The target was a helix-turn-helix transcriptional regulator from Bacteroidota. The site was a largely helical surface with adjoining loops, where hydrophobic side chains lay among polar and charged ones.

Target sequence: MKTNACSFNKNPHPSPSASLKAIADTIYVIGGKWRLQIIVAVSERPRRFNELQRLLTGISARVLSNELKELELIGFIVRRVDAQTTPVLINYTLADYSFSLHEVVQAMIRWGLSHQELVKHSKP

Starting minibinder, 67 residues: SSAVEKAYERGREFVRELYIQVREVYERYMEQYEEAKKEGDEKRAKRAAEILEYLRSLLNLSAKLLQ

Computed backbone of the complex, before any changes:
Amino acid sequence: MKTNACSFNKNPHPSPSASLKAIADTIYVIGGKWRLQIIVAVSERPRRFNELQRLLTGISARVLSNELKELELIGFIVRRVDAQTTPVLINYTLADYSFSLHEVVQAMIRWGLSHQELVKHSKP
Amino acid sequence: SSAVEKAYERGREFVRELYIQVREVYERYMEQYEEAKKEGDEKRAKRAAEILEYLRSLLNLSAKLLQ
């Protein structure tokens, strides 16, 4: 019995190791106290550092700076310098592909709501 | 550009939906917190309170962004 020629296409399935790394990167981005909130804030529009600090009540400048560096390093947020302004304007924006993270967050919420209903009816 | 503007329009829609959904999750954890307190289950109450604190932060942020 011959298999379908689609196994020859250019869209290979990710290996188990690559899939685990992708999941770990996602958990890293959304698993902290501040990272999801930062992503939510820059989803609405570009933000300057001081705007983010004001929006994220209770965050220190040191923590915010570290979180932004980490999110930039892994490619979820982009730091943009507008050298045409006086003084120079620095904005943080969501990277283009990172807008798809919204669907992941929505799925997590839907699953969590379903889980709460299940727990209510089967509490040990 | 127009593509960027569309992305941020979707981002604003996301924030509105997040607010609605997180508020529902918050209300359900408040019920769990109250049940745990009524039953004297301090571990369950503490866990619910920690989750409620996080959800309140997310609700407050979402509300600020929608103003």

In the starting design, binder helix 1 ran from the target's Glu44–Pro46 loop along the stretch from Phe99 to Lys120, while helix 2 met target Gln37, Val40, Ala41 and Leu55. Nothing was measured experimentally: all structures and effects on binding were computed. Each variant was made from, and compared with, the best design so far, called the parent.

## Variant 1: L61V

Binder Leu61, on helix 2, rested against target Gln37, Val40, Leu55 and Leu56. With valine there, predicted affinity was lower. Val61 reached only Gln37 of that group, suggesting that the shorter side chain left the hydrophobic patch less well covered in this parent.

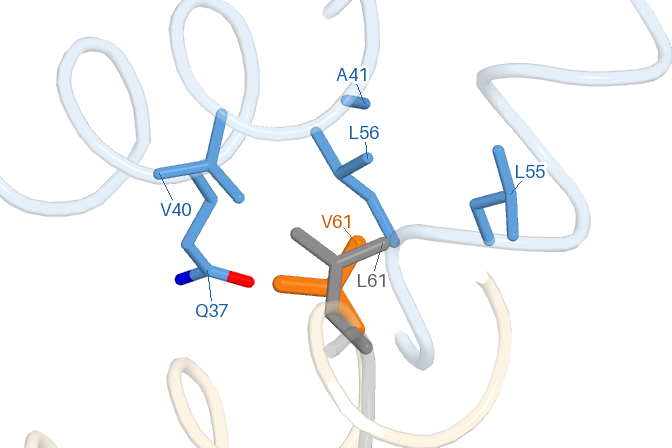
L61V, with the old side chain in gray, the new one in orange, and target Gln37, Val40, Leu55 and Leu56 in blue. The close-ups each come from a single predicted structure, whose polar contacts are dashed; some don't hold up in repeat predictions, and the text doesn't count them.

## Variant 2: Y8F

The replacement removed the hydroxyl of binder Tyr8, a helix 1 residue touching target Ser43, Glu44, Arg45, Pro46 and Phe99. The variant scored about level with the parent, which was retained. Phe8 kept only the Arg45 and Pro46 contacts, so the others apparently contributed little.

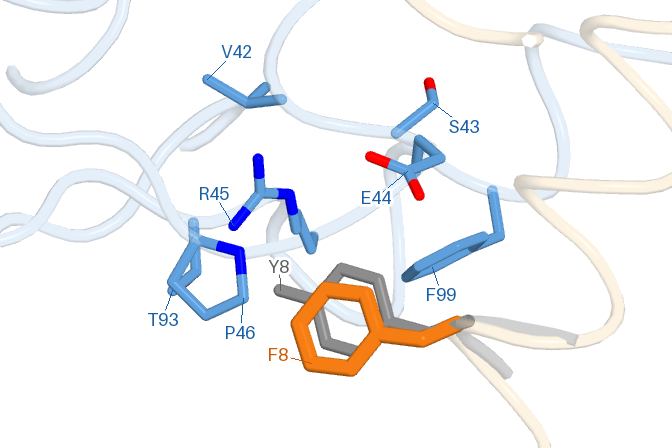
Y8F beside target Ser43, Glu44, Arg45, Pro46 and Phe99.

## Variant 3: V15L

Binder Val15, on helix 1, only grazed target Val40 and Glu44. Leucine was predicted to destabilize the complex severely. No reliable binding geometry emerged, though the longer side chain may have lacked room.

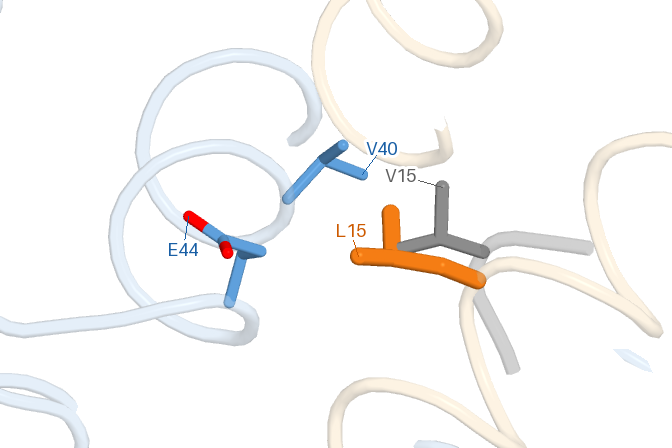
V15L near target Val40 and Glu44.

## Variant 4: E39L+Y54M+L65T

Binder Glu39 had no consistent target contact, Tyr54 brushed the target around Lys33 and Leu36, and Leu65 lay against target Val40, Ala41 and Leu55. The variant scored far below the parent and could not be placed with confidence. A small, polar threonine may have suited that hydrophobic patch poorly, but its effect was not isolated.

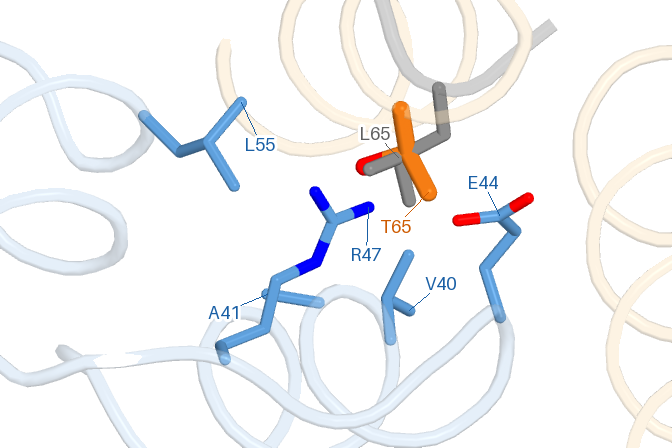
L65T with target Val40, Ala41 and Leu55.

## Variant 5: S57Y

Binder Ser57, on helix 2, made marginal contact with target Gln37. Predicted affinity was much lower with tyrosine. The bound arrangement was uncertain, leaving crowding by the large ring as a plausible but unconfirmed cause.

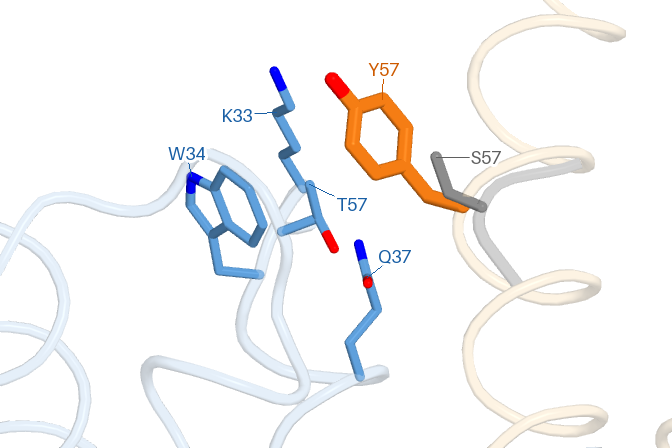
S57Y near target Lys33, Trp34, Gln37 and Thr57.

## Variant 6: F14D+E24T+E39D

On binder helix 1, Phe14 contacted target His102, Val105 and Gln106, Glu24 touched target Leu113, and Glu39 had no regular partner. The combination scored below the parent, without a dependable pose. Exchanging an interface ring for a carboxylate could have cost hydrophobic packing, although the other replacements may have contributed.

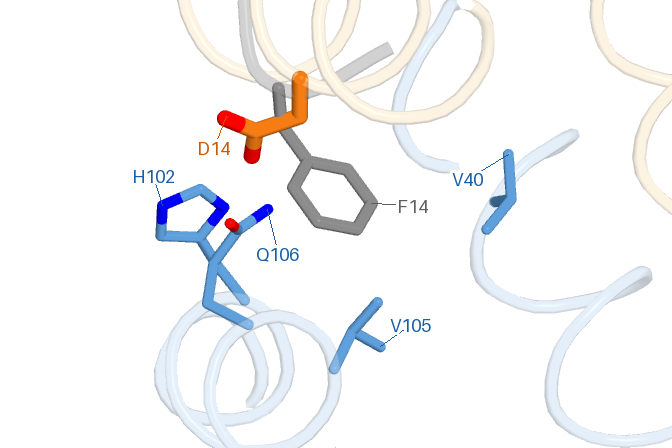
F14D with target Val40, His102, Val105 and Gln106.

## Variant 7: L65A

This replacement trimmed binder Leu65, which covered target Val40, Ala41 and Leu55, to a methyl side chain. It was predicted to destabilize the complex greatly. The binder's placement was unresolved, but the result suggested that the end of helix 2 needed more nonpolar bulk than alanine offered.

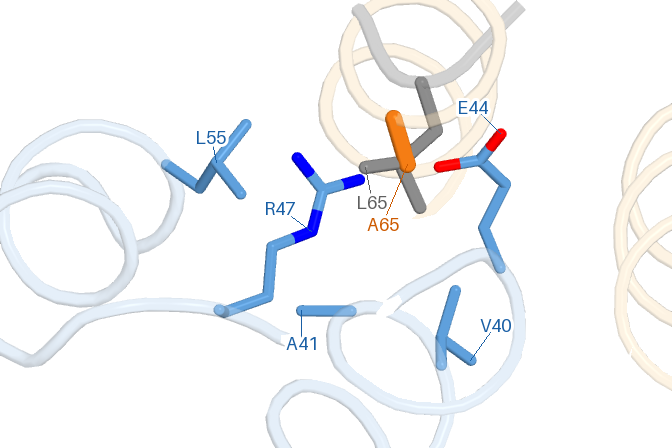
L65A beside target Val40, Ala41 and Leu55.

## Variant 8: Y29G+E39Y+L58V

Binder Tyr29 leaned on target Gln116, Glu39 made no lasting contact, and Leu58 skimmed target Leu36 and Gln37. The variant had lower predicted affinity. None of the new residues engaged the target steadily, and binder Ala7 and Tyr8 also lost contacts. Lost packing or a helix loosened by glycine could explain the decline, but the replacements were not separated.

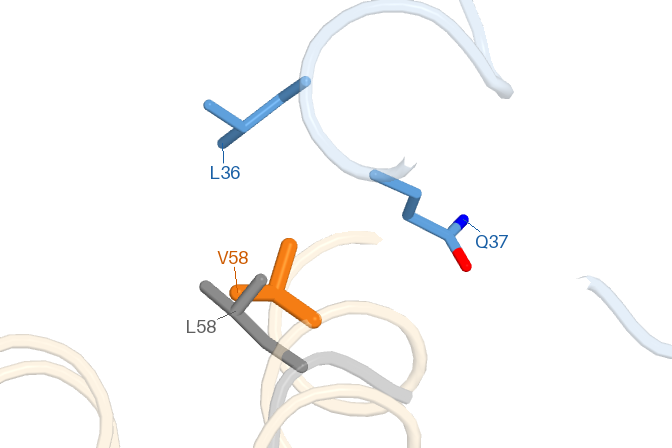
L58V near target Leu36 and Gln37.

## Variant 9: L61R

Arginine replaced binder Leu61, which sat against target Gln37, Val40, Leu55 and Leu56. The variant scored far below the parent. It yielded no trustworthy pose; a long, charged side chain was probably difficult to bury on this mostly nonpolar surface.

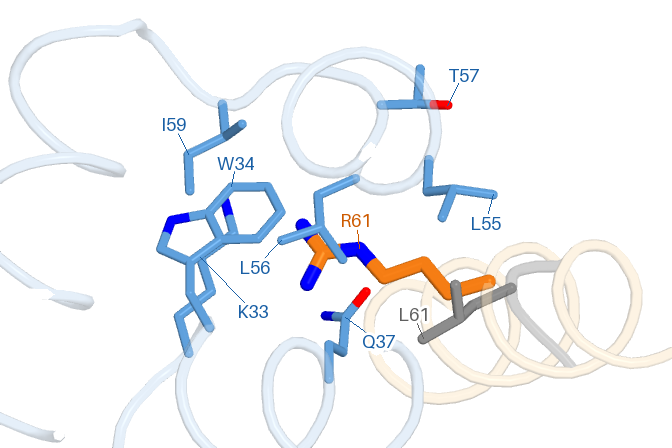
L61R, laid onto the parent's pose, with target Gln37, Leu55, Leu56 and Thr57.

## Variant 10: Y8A+Q32F+L58Q

Binder Tyr8 lay across the target's Glu44–Pro46 loop, Gln32 lightly touched target Gln116, and Leu58 grazed target Leu36 and Gln37. Together, the replacements gave a much lower predicted affinity. With the binding geometry uncertain, contacts could not explain the loss or assign it to one replacement.

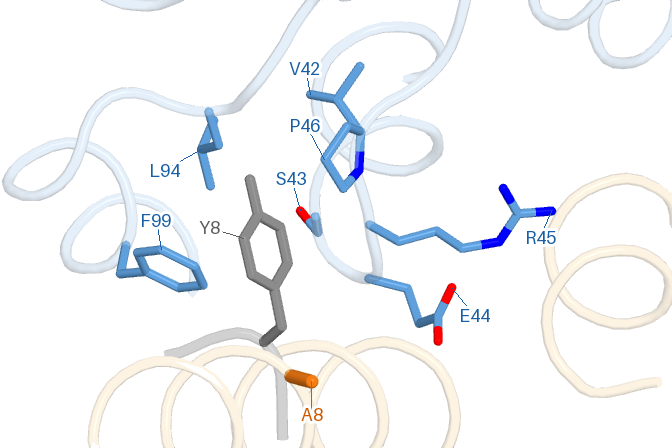
Y8A beside target Glu44, Arg45, Pro46 and Phe99.

## Variant 11: F14W

A larger aromatic residue replaced binder Phe14, which faced target His102, Val105 and Gln106. The change was predicted to stabilize the complex, and this variant became the parent. Trp14 preserved those contacts, added target Val40 and Ser43, and formed a hydrogen bond to the backbone of target His102. The indole probably helped by bridging two target helices and supplying an NH donor that phenylalanine lacks.

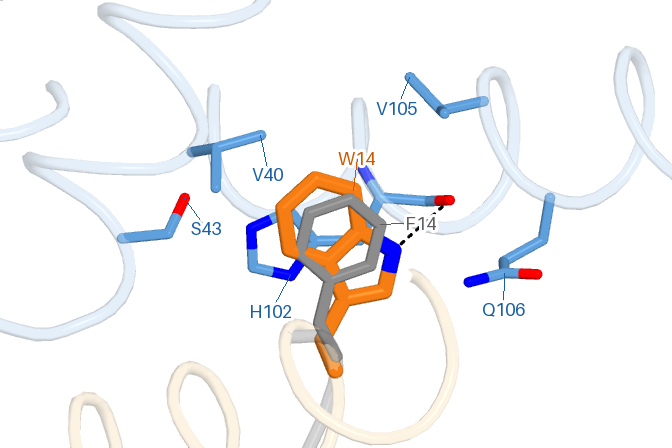
F14W among target Val40, Ser43, His102, Val105 and Gln106.

## Variant 12: L65F

In the new parent, binder Leu65 touched target Val40, Glu44 and Leu55. Phenylalanine left predicted affinity essentially unchanged and was not carried forward. The ring additionally reached target Ala41 and Arg47, but binder Leu18 lost contact with target Val40, so gains and losses may have cancelled.

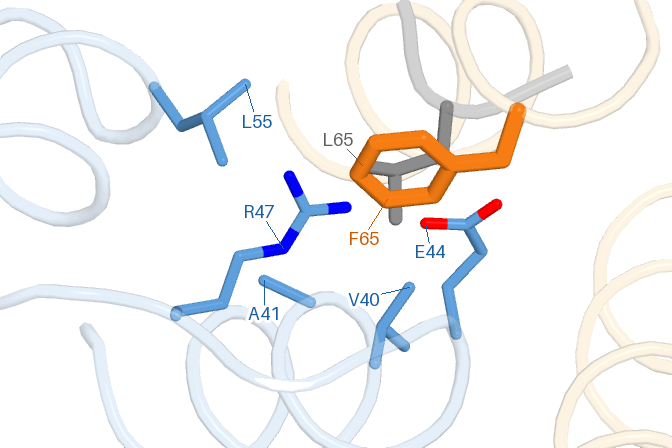
L65F with target Val40, Ala41, Glu44, Arg47 and Leu55.

## Variant 13: V25L+S57G+L65V

Binder Val25 contacted target Leu113, Ser57 brushed target Gln37, and Leu65 met target Val40, Glu44 and Leu55. The variant scored above the parent, and all three replacements were kept. Leu25 and Gly57 had the same partners as before, while Val65 exchanged target Val40 for Ala41. Binder Leu58 now settled against target Leu36 and Gln37, and binder Arg28 regained contact with target Gln116. Smaller residues may have let helix 2 sit closer, but no single replacement could be credited.

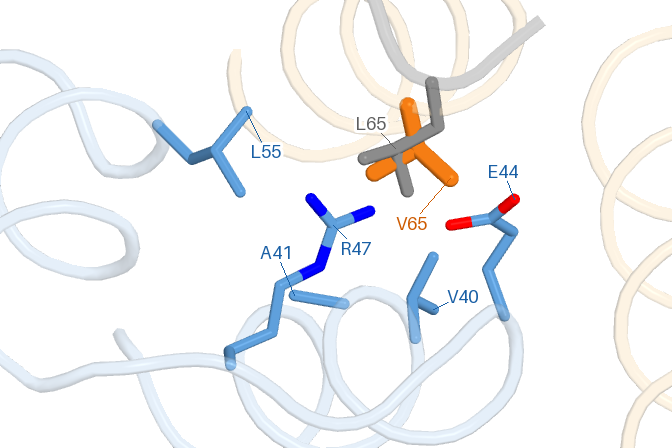
L65V near target Val40, Ala41, Glu44 and Leu55.

## Variant 14: Y8Q

Glutamine replaced binder Tyr8, whose partners were target Ser43 through Pro46 and Phe99. Predicted affinity stayed about the same, and the parent was retained. Gln8 touched only target Arg45, implying that broad aromatic coverage of this loop was dispensable.

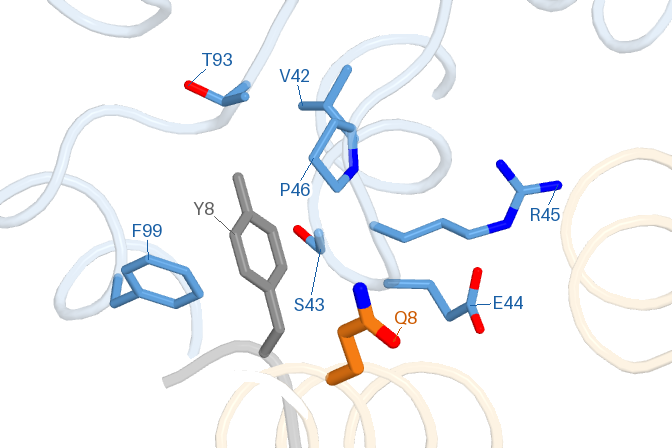
Y8Q beside target Ser43, Glu44, Arg45, Pro46 and Phe99.

## Variant 15: L61V

The replacement from variant 1 recurred in a parent carrying F14W+V25L+S57G+L65V, where binder Leu61 contacted target Gln37, Val40 and Leu55. Predicted affinity was higher, and the variant became the parent. Val61 held all those partners and added target Ala41, which binder Val65 gave up. Since valine had previously reached only Gln37, the intervening replacements probably seated helix 2 in a way that suited a shorter side chain.

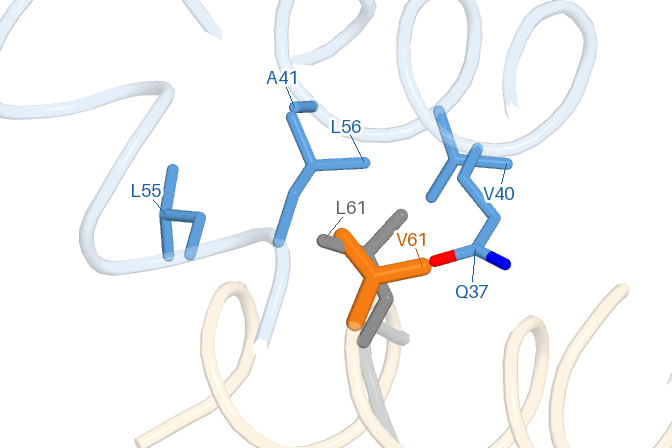
L61V with target Gln37, Val40, Ala41 and Leu55.

## Variant 16: Y8R+E17Q+Q21D

Binder Tyr8 rested on the target's Glu44–Pro46 loop, Glu17 grazed target Gln106, and Gln21 hydrogen-bonded to Gln106 while touching target Ile109. The variant scored on a par with the parent and was not adopted. Arg8 formed a salt bridge with target Glu44 but approached the like charge of target Arg45. Asp21 lost the hydrogen bond and contacted target Ile109 and Leu113, while binder Glu35 gained a salt bridge to target Lys123. These effects may have offset one another.

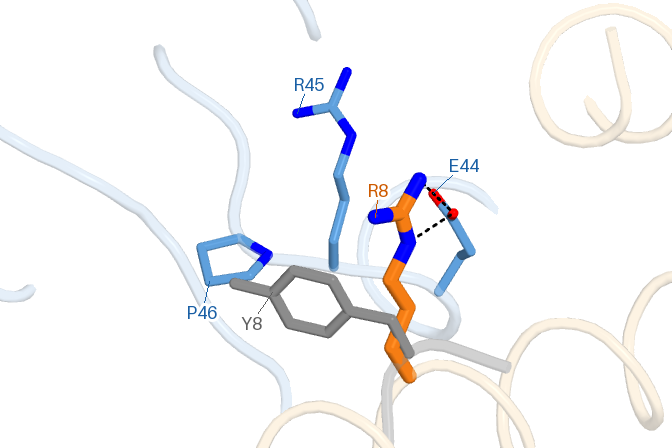
Y8R beside target Glu44, Arg45 and Pro46.

## The resulting design

The best design was variant 15, carrying F14W+V25L+S57G+L61V+L65V. Its predicted affinity was far higher than that of the starting design, and its interface was modelled with confidence.

Final sequence: SSAVEKAYERGREWVRELYIQVRELYERYMEQYEEAKKEGDEKRAKRAAEILEYLRGLLNVSAKVLQ

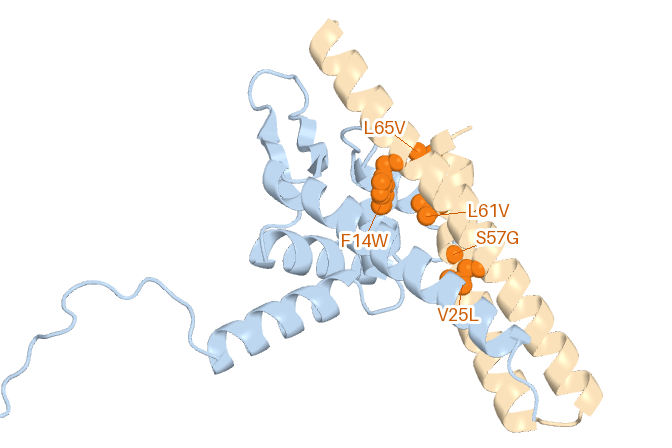
The whole final complex, with the target in pale blue, the binder in pale orange and side chains that differ from the start as orange spheres.

On binder helix 1, the predictions favored tryptophan at position 14, spanning target Val40 and Val105 and bonding to the His102 backbone. Binder Val15, Leu18 and Leu25 covered target Val40, Ile109 and Leu113. Polar pairs, not tested individually, flanked this packing: binder Arg12 and Arg28 formed salt bridges with target Glu44 and Glu117, binder Gln21 bonded to target Gln106, and binder Tyr29 and Gln32 to target Gln116. Position 8 tolerated both aromatic and polar side chains.

On helix 2, the predictions favored nonpolar residues at 58, 61 and 65, facing the target surface around Leu36, Val40 and Leu55. Position 65 accepted leucine, phenylalanine or, in combination, valine, whereas valine at 61 helped only after other positions had changed. They disfavored arginine at 61, alanine at 65, and the added bulk of leucine at 15 or tyrosine at 57, where slight contact with the target apparently did not mean spare room.